# Substitutions in an antibody Fv against a DUF2442 protein

The target was a DUF2442 domain-containing protein from Bacillota: MEGRPITKVEPMENGMLQVTFDTGNFVTVDMKPRFTGFRFGALQHSDIWNSADTDGSFVHWYKSGCPAPVAELAYDEIMKMTLGKSY

The starting Fv, numbered sequentially along each chain, was: VH: QVQLQESGPGLVKPSETLSLTCTVSGGSVTSRSDFWGWIRQPPGKGLEWIGSIYGGRRTFYNPSLKSRVTISVDTSKNQFSLKMNSMTAADTAVYYCARHSELESQSGSGAYHDAIDYWGQGTLVTVSS VL: QSALTQPPSVSGAPGQRVAISCTGSSANSELIKYVHWYQQLPRTAPKLLIYGNDNRPSGVPDRFSGSQSGTSASLVITGLQPEDEADYFCQSHISYELVGVFGTGTKVTVL

Co-folded model of the target and the binder:
């Protein structure tokens, strides 16, 4: 069975990412601490930051003219960053 | 304690393809925390980043080498590999595999930095003229 | 030419302080914002010495420190020891281009 727990993603000001789940609940993730690294550093550029979308399991960001995402963030990573859930 | 070991031929003929493999232990080549990369160093010279692979599928290449480089993963063997086409004498170098990961700043800023925290021992590749 | 420039060599006597600069061009000011340093002892692989300008991994002596100011980053070795004779490389990346960059390298000689 596929899980598509993410239904909406909204890149907000100051590096805040709002992620809405299939339950209707949402979390807000502060991505600013990761803008200093190679994995997420491109997100400090607003054209890339504002490109955020989701396939239901990942958040993806894109550079203009590139069909492959330049960064991605998985559902389980979002959970670890915001809730610290134990499984 | 991640360990990285390069393997492959030490001698390559001009115009042929270099193929190197890095065997990873103590970590996973598909980890979303890590990039797995190749760096080279011509004898007596500096370090040059070749490229990296992330999550077992996304590749990032040095633009000066991109046209002739492919990095790939074999998840069943926990290995990642470098292919470099059209080798010349200028490609003679020690080739290192490496891991770079998000490392949390110690200063309490909460920032993360990607640095190369593990290097292989290196393997010399000589391109015969 | 490399986007990160280091002096080719520096030297000092045992016990002295040496500093190694890592400088980006004005067009690449992002590169000098957060810099990592690697030590390469003769005929060995490099090893991480400093990350994110001033963070020292476990096992690295506290005589090694890093800083960043304005247009350059700096690695400082205090109390220079004979075993510190090595090549030192700075490293960063260009975030929009997704490109890793090493500095030109500095040989430290202990006199």
């Amino acid at each position: 069975m596929e899980g598509r727990p993410i239904t909406k993603v909204e890149p907000m000001e100051n590096g805040m990412l709002q992620v809405t789940f299939d339950t209707g609940n949402f979390v807000t993730v502060d991505m600013k601490p990761r803008f200093t690294g190679f994995r997420f550093g491109a997100l400090q550029h607003s054209d890339i930051w504002n490109s955020a979308d989701t396939d239901g399991s990942f958040v993806h960001w894109y550079k203009s003219g590139c069909p492959a995402p330049v960064a991605e963030l998985a559902y389980d990573e979002i959970m670890k960053m915001t809730l610290g859930k134990s499984y | 304690q991640v360990q990285l070991q390069e393997s492959g031929p030490g001698l390559v003929k001009p115009s042929e393809t270099l193929s190197l493999t890095c065997t990873v232990s103590g970590g996973s080549v598909t980890s979303r925390s890590d990039f797995w990369g190749w760096i080279r160093q011509p004898p007596g010279k500096g370090l040059e980043w070749i490229g990296s692979i992330y999550g077992g599928r996304r590749t990032f290449y040095n633009p000066s080498l991109k046209s002739r480089v492919t990095i790939s993963v074999d998840t069943s063997k926990n290995q990642f590999s470098l292919k470099m086409n059209s080798m010349t004498a200028a490609d003679t170098a020690v080739y290192y595999c490496a891991r770079h990961s998000e490392l949390e700043s110690q200063s309490g800023s909460g920032a993360y930095h990607d640095a190369i925290d593990y290097w292989g021992q290196g393997t010399l590749v000589t391109v015969s003229s | 030419q490399s986007a990160l420039t280091q002096p080719p060599s520096v030297s000092g006597a045992p016990g002295q302080r040496v500093a190694i600069s890592c400088t980006g061009s004005s067009a690449n000011s992002e590169l000098i914002k957060y810099v990592h340093w690697y030590q390469q002892l003769p005929r060995t692989a490099p090893k991480l010495l400093i990350y994110g300008n001033d963070n020292r991994p476990s096992g690295v002596p506290d005589r090694f420190s890093g800083s960043q100011s304005g247009t350059s980053a700096s690695l400082v070795i205090t109390g220079l020891q004979p075993e510190d004779e090595a090549d030192y490389f700075c490293q960063s990346h260009i975030s929009y281009e997704l490109v890793g960059v090493f500095g030109t390298g500095t040989k430290v000689t202990v006199l």

All structures and binding effects were predicted by computation, and none was measured experimentally.

(1) The first variant changed VH histidine 113 to phenylalanine in CDR-H3, where the histidine lay against target Thr36. It ranked about level with the starting sequence, which remained the working design. Phenylalanine kept the Thr36 contact, suggesting that either ring could cover this spot.

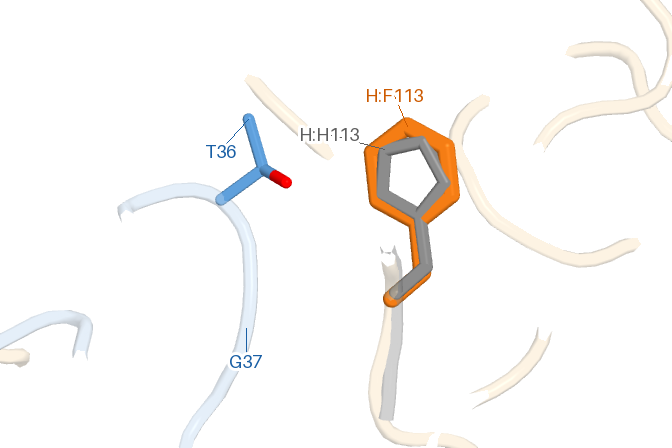
VH histidine 113 to phenylalanine near target Thr36 and Gly37, with the old side chain gray, the new one orange and target residues blue. Throughout, dashed lines are the polar contacts of just the one model drawn; the text counts only contacts that most of the models share.

(2) VL tyrosine 96 was changed to tryptophan. This CDR-L3 tyrosine rested against target His45, Ile48 and Lys63, and formed hydrogen bonds to Asp47 and, through its backbone, to Lys63. The variant was predicted to bind worse. Tryptophan kept the packing but not the hydrogen bonds, and neighboring VL Glu97 lost its salt bridge to target Lys63. The larger ring, which lacks a hydroxyl, probably fitted this partly polar site less well.

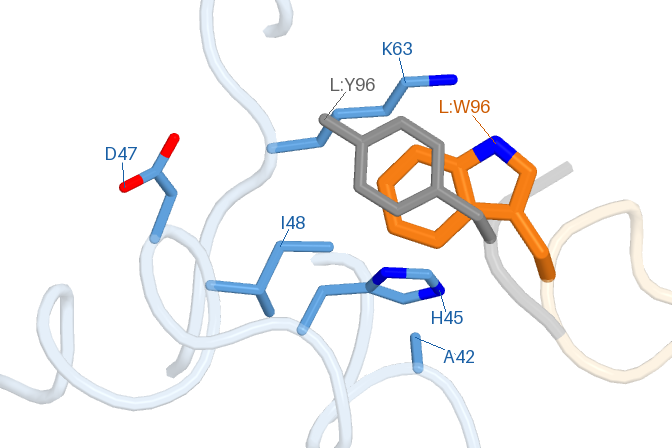
VL tyrosine 96 to tryptophan among target His45, Asp47, Ile48 and Lys63.

(3) In CDR-L1, VL tyrosine 34, which contacted target Thr36, was changed to leucine. The substitution was computed to be unfavorable. Leucine still reached Thr36, but contacts elsewhere disappeared, including that of VH Phe60 with target Phe38. The tyrosine may have helped position the surrounding loops.

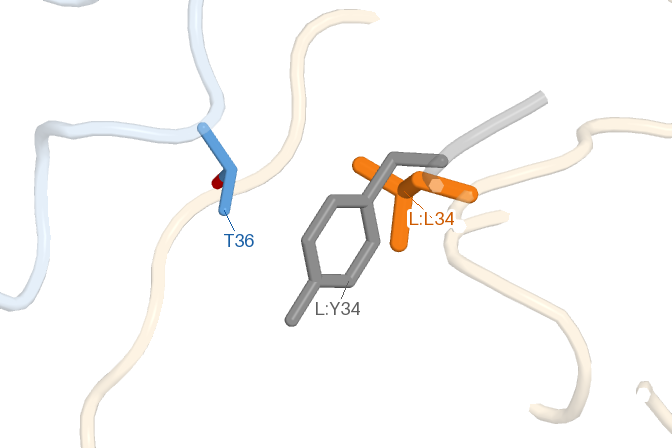
VL tyrosine 34 to leucine beside target Thr36.

(4) This variant combined VL tyrosine 96 to asparagine with VL glutamate 97 to tyrosine. The original pair engaged target His45, Asp47, Ile48 and Lys63, with the glutamate supplying the salt bridge to Lys63. The variant ranked lower. Asn96 only grazed target His45, and Tyr97 found no lasting partner. Losing either the aromatic packing or the charge pair could have been responsible.

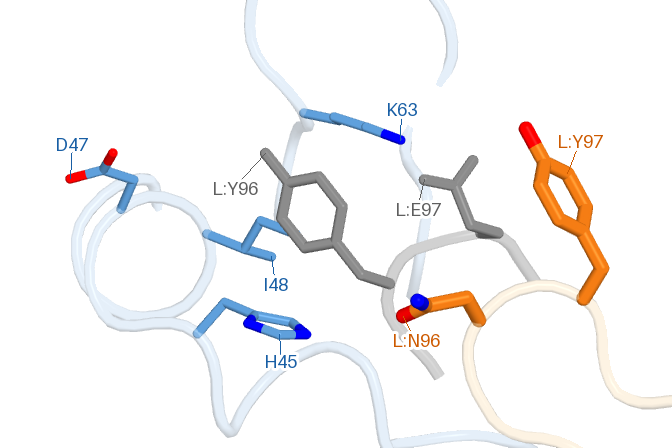
VL tyrosine 96 to asparagine and glutamate 97 to tyrosine near target His45, Asp47, Ile48 and Lys63.

(5) Four VH substitutions came together: arginine 57 to tyrosine, arginine 58 to tryptophan, glycine 110 to tyrosine and tyrosine 112 to tryptophan. In CDR-H2, Arg57 paired with target Glu72, and Arg58 bonded to the backbone of target Pro69 and Val70. In CDR-H3, Gly110 brushed target Pro33, while Tyr112 engaged target Pro33, Arg34, Thr36 and Gly37. The result was a far poorer predicted binder. It could not be placed reliably on the target, so crowding by the added rings remained only a possibility.

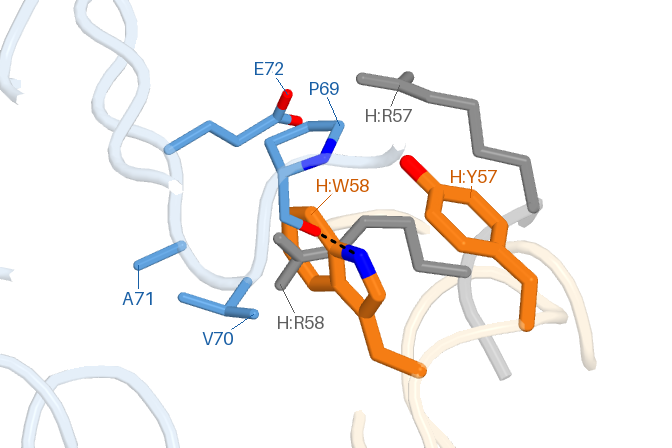
VH arginine 57 to tyrosine and arginine 58 to tryptophan near target Pro69, Val70, Ala71 and Glu72.

(6) VL serine 95, which sat against target Gly41 and hydrogen-bonded to Gln44, was changed to arginine. Predicted binding worsened. Arginine bonded to the backbone of target Phe35 instead of Gln44, while the links from VL Tyr96 to target Asp47 and from VL Glu97 to target Lys63 were lost. The long side chain apparently disturbed its neighbors in CDR-L3.

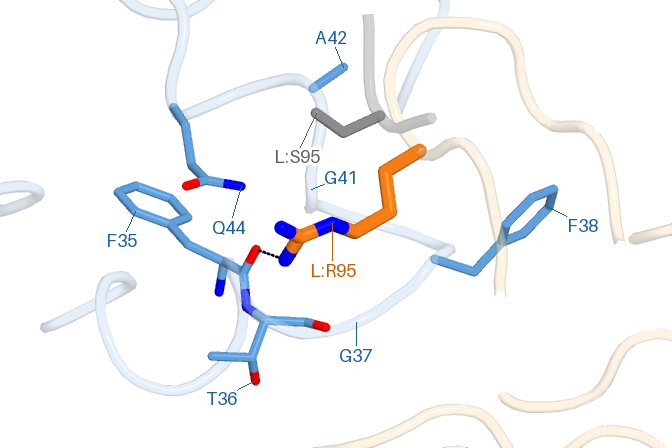
VL serine 95 to arginine near target Phe35, Gly41 and Gln44.

(7) VH glutamine 106 to arginine was paired with VL glycine 100 to leucine. The glutamine had no persistent target contact, and the glycine scarcely reached target Phe38. This variant was predicted to bind far better and became the working design. Arg106 also lacked a steady partner, but Leu100, in CDR-L3, settled against Phe38. Covering that hydrophobic ring plausibly outweighed the loss of hydrogen bonds from VH Asp114 to the target backbone, although the pairing left the credit uncertain.

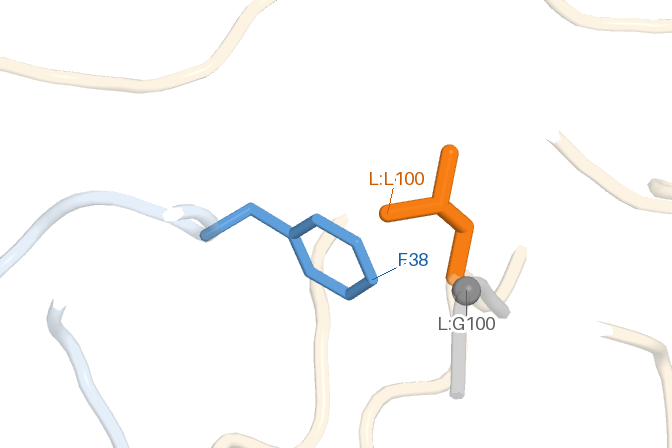
VL glycine 100 to leucine beside target Phe38.

(8) VL leucine 98, another neighbor of target Phe38, was changed to alanine. The ranking hardly moved, and leucine was retained. Alanine still touched Phe38, so the longer side chain seemed dispensable here.

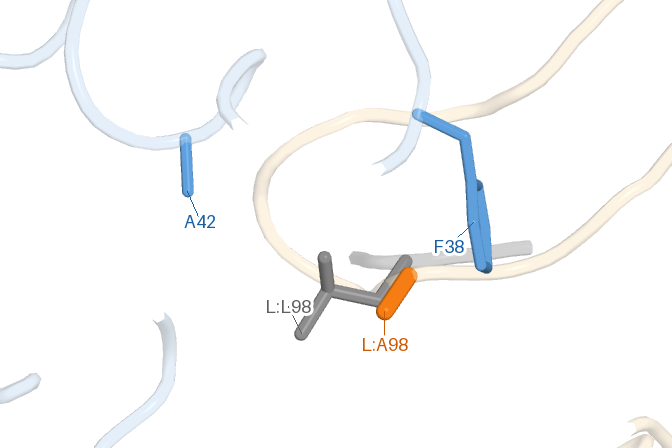
VL leucine 98 to alanine near target Phe38 and Ala42.

(9) VL tyrosine 96, still lying against target His45, Ile48 and Lys63, was changed to lysine. The variant ranked lower than the working design. Lysine formed a salt bridge with target Asp47 and kept the backbone hydrogen bond to target Lys63, but no longer packed against that residue. The new charge pair seemingly could not replace a broad aromatic face.

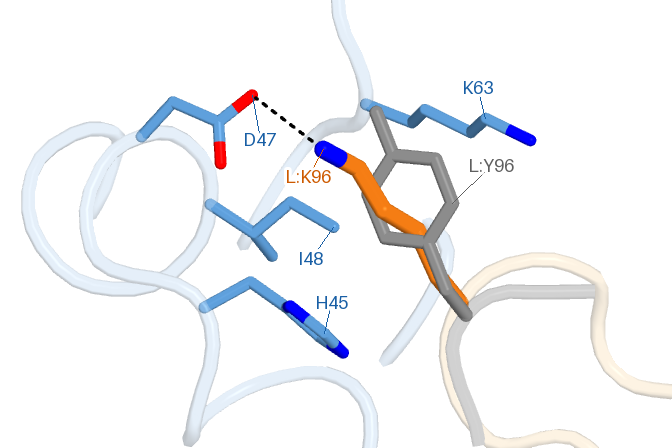
VL tyrosine 96 to lysine among target His45, Asp47, Ile48 and Lys63.

(10) VH phenylalanine 60 to asparagine was combined with VH glutamate 104 to glutamine. The CDR-H2 phenylalanine contacted target Phe38, and the glutamate skimmed target Ser86. Predicted binding was essentially unchanged, and neither substitution was kept. Asn60 still met Phe38, while Gln104 had no stable contact. Salt bridges gained elsewhere, to target Glu72 and Arg39, may have offset the missing ring.

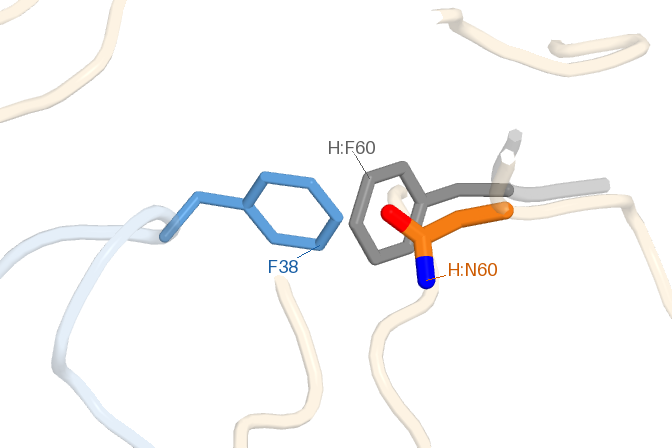
VH phenylalanine 60 to asparagine beside target Phe38.

(11) VH phenylalanine 60, beside target Phe38, was next changed to leucine. The substitution was computed to be neutral and was not adopted. Leucine preserved the contact, again suggesting that this design did not require an aromatic residue there.

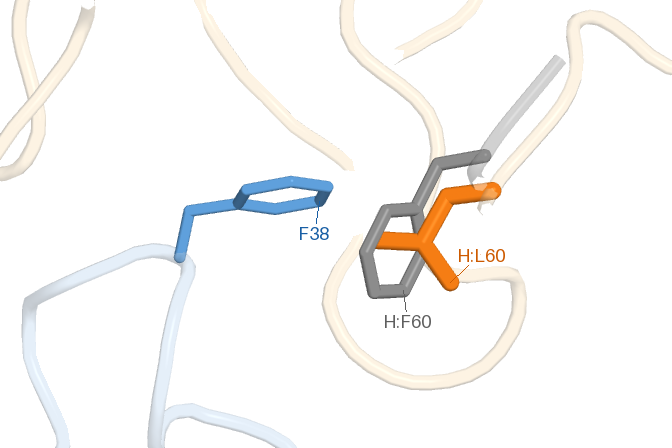
VH phenylalanine 60 to leucine beside target Phe38.

(12) VL leucine 100, which leaned on target Phe38, was changed to valine. This gave a poorer predicted binder. Valine also touched Phe38, but being shorter and branched nearer the backbone, it probably covered the ring less well. This isolated substitution supported a role for leucine in the gain of variant 7.

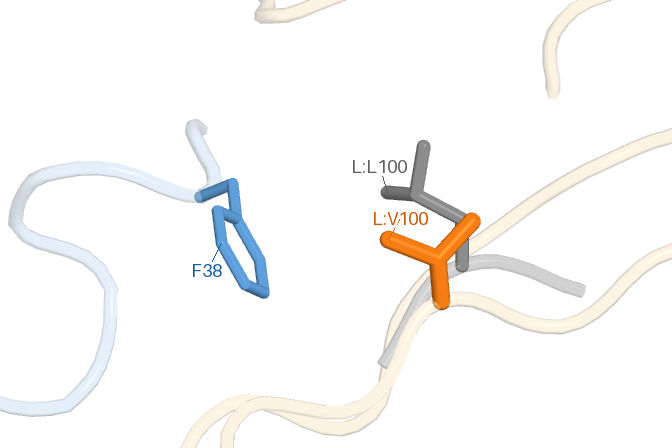
VL leucine 100 to valine beside target Phe38.

(13) VH arginine 58 was changed to asparagine. The arginine hydrogen-bonded to the backbone of target Pro69 and lay along Val70. The variant ranked higher and became the working design. Asn58 only brushed target Pro69 and Glu72, but VH Tyr54 gained contact with target Glu72, VH Arg32 met target Phe58 while losing its salt bridge to Glu77, and VH Glu102 paired with target Arg39. The smaller residue may have let the VH loops seat more comfortably.

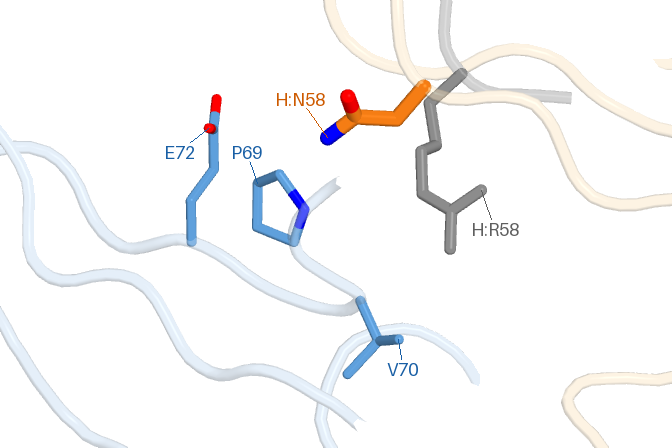
VH arginine 58 to asparagine near target Pro69, Val70 and Glu72.

(14) VL tyrosine 96 to lysine was combined with VL leucine 100 to glycine. The tyrosine engaged target His45, Asp47, Ile48 and Lys63, and the leucine covered target Phe38. The pair was computed to be strongly unfavorable. Lys96 now met target Gln44 and His45, and Gly100 hardly reached Phe38. Both losses of packing probably contributed, in keeping with variants 9 and 12.

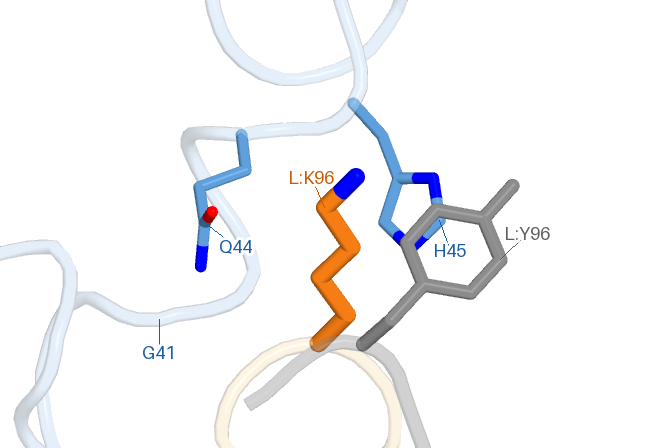
VL tyrosine 96 to lysine near target Gly41, Gln44 and His45, with the old binder laid onto the new pose.

(15) VH phenylalanine 60, which now touched target Val70 as well as Phe38, was changed to methionine. The variant was predicted to bind worse. Methionine retained only the Phe38 contact. Asparagine and leucine had been tolerated before VH Arg58 was replaced, so the ring may have mattered more once it also reached Val70.

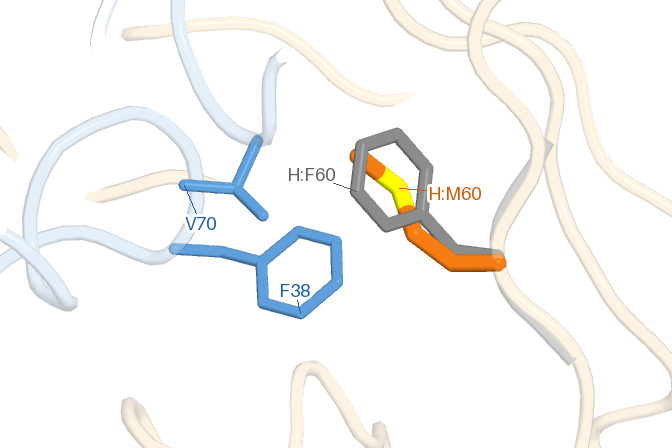
VH phenylalanine 60 to methionine near target Phe38 and Val70.

(16) VH histidine 113 to phenylalanine was joined by VL glutamate 30 to aspartate. The old residues made only glancing contact with target Thr36 and Gln44, respectively. The variant ranked about the same, leaving the working design unchanged. Phe113 rested on Thr36, while Asp30 had no steady partner. These changes were presumably minor or offsetting.

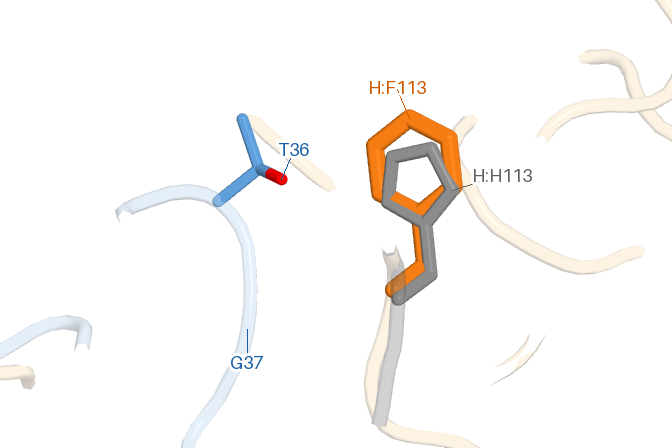
VH histidine 113 to phenylalanine near target Thr36 and Gly37.

(17) This variant changed VH histidine 100 to glutamate, VH histidine 113 to phenylalanine, VL glutamate 30 to aspartate and VL isoleucine 32 to glycine. His100 contacted target Phe38, His113 and Glu30 grazed target Thr36 and Gln44, and Ile32 had no lasting contact. It was a better predicted binder, and all four substitutions entered the working design. Glu100 and Phe113 lay against Phe38 and Thr36, respectively. VH Asp114 regained hydrogen bonds to the backbone of target Phe38 and Arg39, and VL Ser95 bonded to target His45, although VH Glu102 left Arg39. Comparison with variant 16 pointed to Glu100, Gly32 or both, perhaps acting with the other substitutions to reshape the loops.

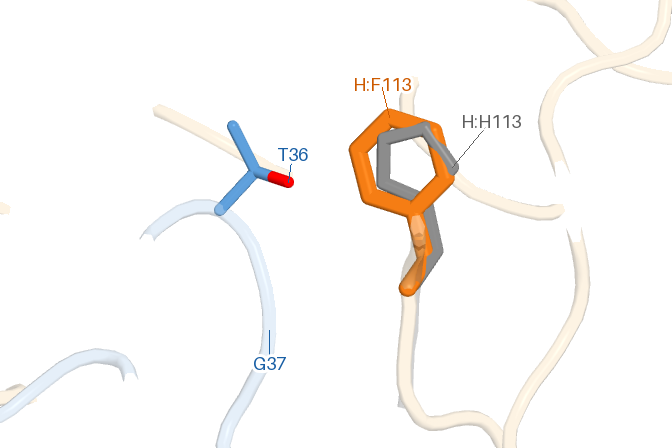
VH histidine 113 to phenylalanine beside target Thr36 and Gly37.

(18) VH arginine 32 to tryptophan and VH tyrosine 112 to serine were combined with VL tyrosine 96 to serine and VL glutamate 97 to tryptophan. Arg32, in CDR-H1, contacted target Arg39, Phe58, Ala74 and Glu77, and Tyr112 covered target Pro33 and Arg34. The VL pair held target His45, Asp47, Ile48 and Lys63. The variant ranked far lower. Trp32 kept the arginine's partners, but Ser112 retained only backbone hydrogen bonds, and Ser96 and Trp97 made marginal contact. Lost tyrosine packing and the broken Lys63 salt bridge were likely causes, though their shares could not be separated.

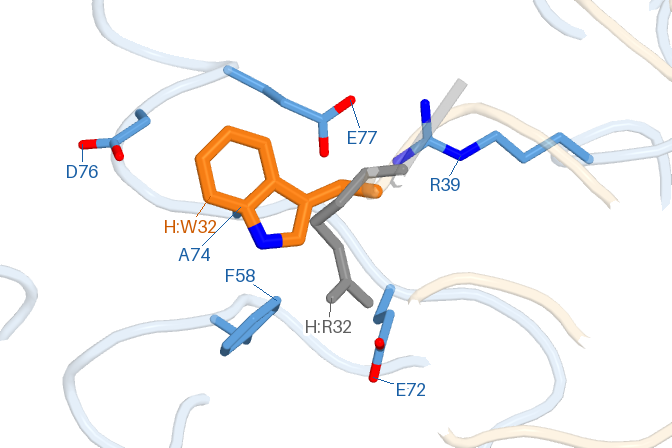
VH arginine 32 to tryptophan near target Arg39, Phe58, Ala74, Asp76 and Glu77.

The best design was variant 17, which was predicted to bind far better than the start and had a confidently modelled interface. It carried Asn58, Glu100, Arg106 and Phe113 in VH, and Asp30, Gly32 and Leu100 in VL.

Its sequence was: VH: QVQLQESGPGLVKPSETLSLTCTVSGGSVTSRSDFWGWIRQPPGKGLEWIGSIYGGRNTFYNPSLKSRVTISVDTSKNQFSLKMNSMTAADTAVYYCARESELESRSGSGAYFDAIDYWGQGTLVTVSS VL: QSALTQPPSVSGAPGQRVAISCTGSSANSDLGKYVHWYQQLPRTAPKLLIYGNDNRPSGVPDRFSGSQSGTSASLVITGLQPEDEADYFCQSHISYELVLVFGTGTKVTVL

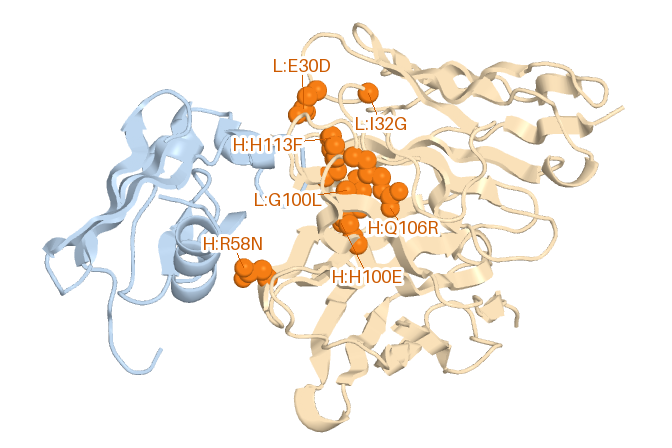
The final complex, with the target pale blue, the binder pale orange and side chains differing from the start shown as orange spheres.

Overall, the predictions favored a binder that enclosed target Phe38. Leucine at VL 100 served better than valine and apparently better than glycine, joining VH Phe35, Phe60, Glu100 and Asp114 and VL His93 around the ring. At the target patch of His45, Asp47, Ile48 and Lys63, they favored tyrosine at VL 96, offering both a ring and a hydroxyl, flanked by a small polar Ser95 and an acidic Glu97. Tyrosine was also preferred to leucine at VL 34, and asparagine to arginine at VH 58. VH Tyr112 against target Pro33 and Arg34, and VH Arg57 opposite target Glu72, persisted in the best design, though neither was tested alone.

VH 113 and VL 98 tolerated the replacements tried, whereas tolerance at VH 60 seemed to depend on its neighbors. The predictions argued against replacing VL Tyr96, shortening VL Leu100, putting a long side chain at VL 95, or adding several bulky aromatics to the VH loops at once.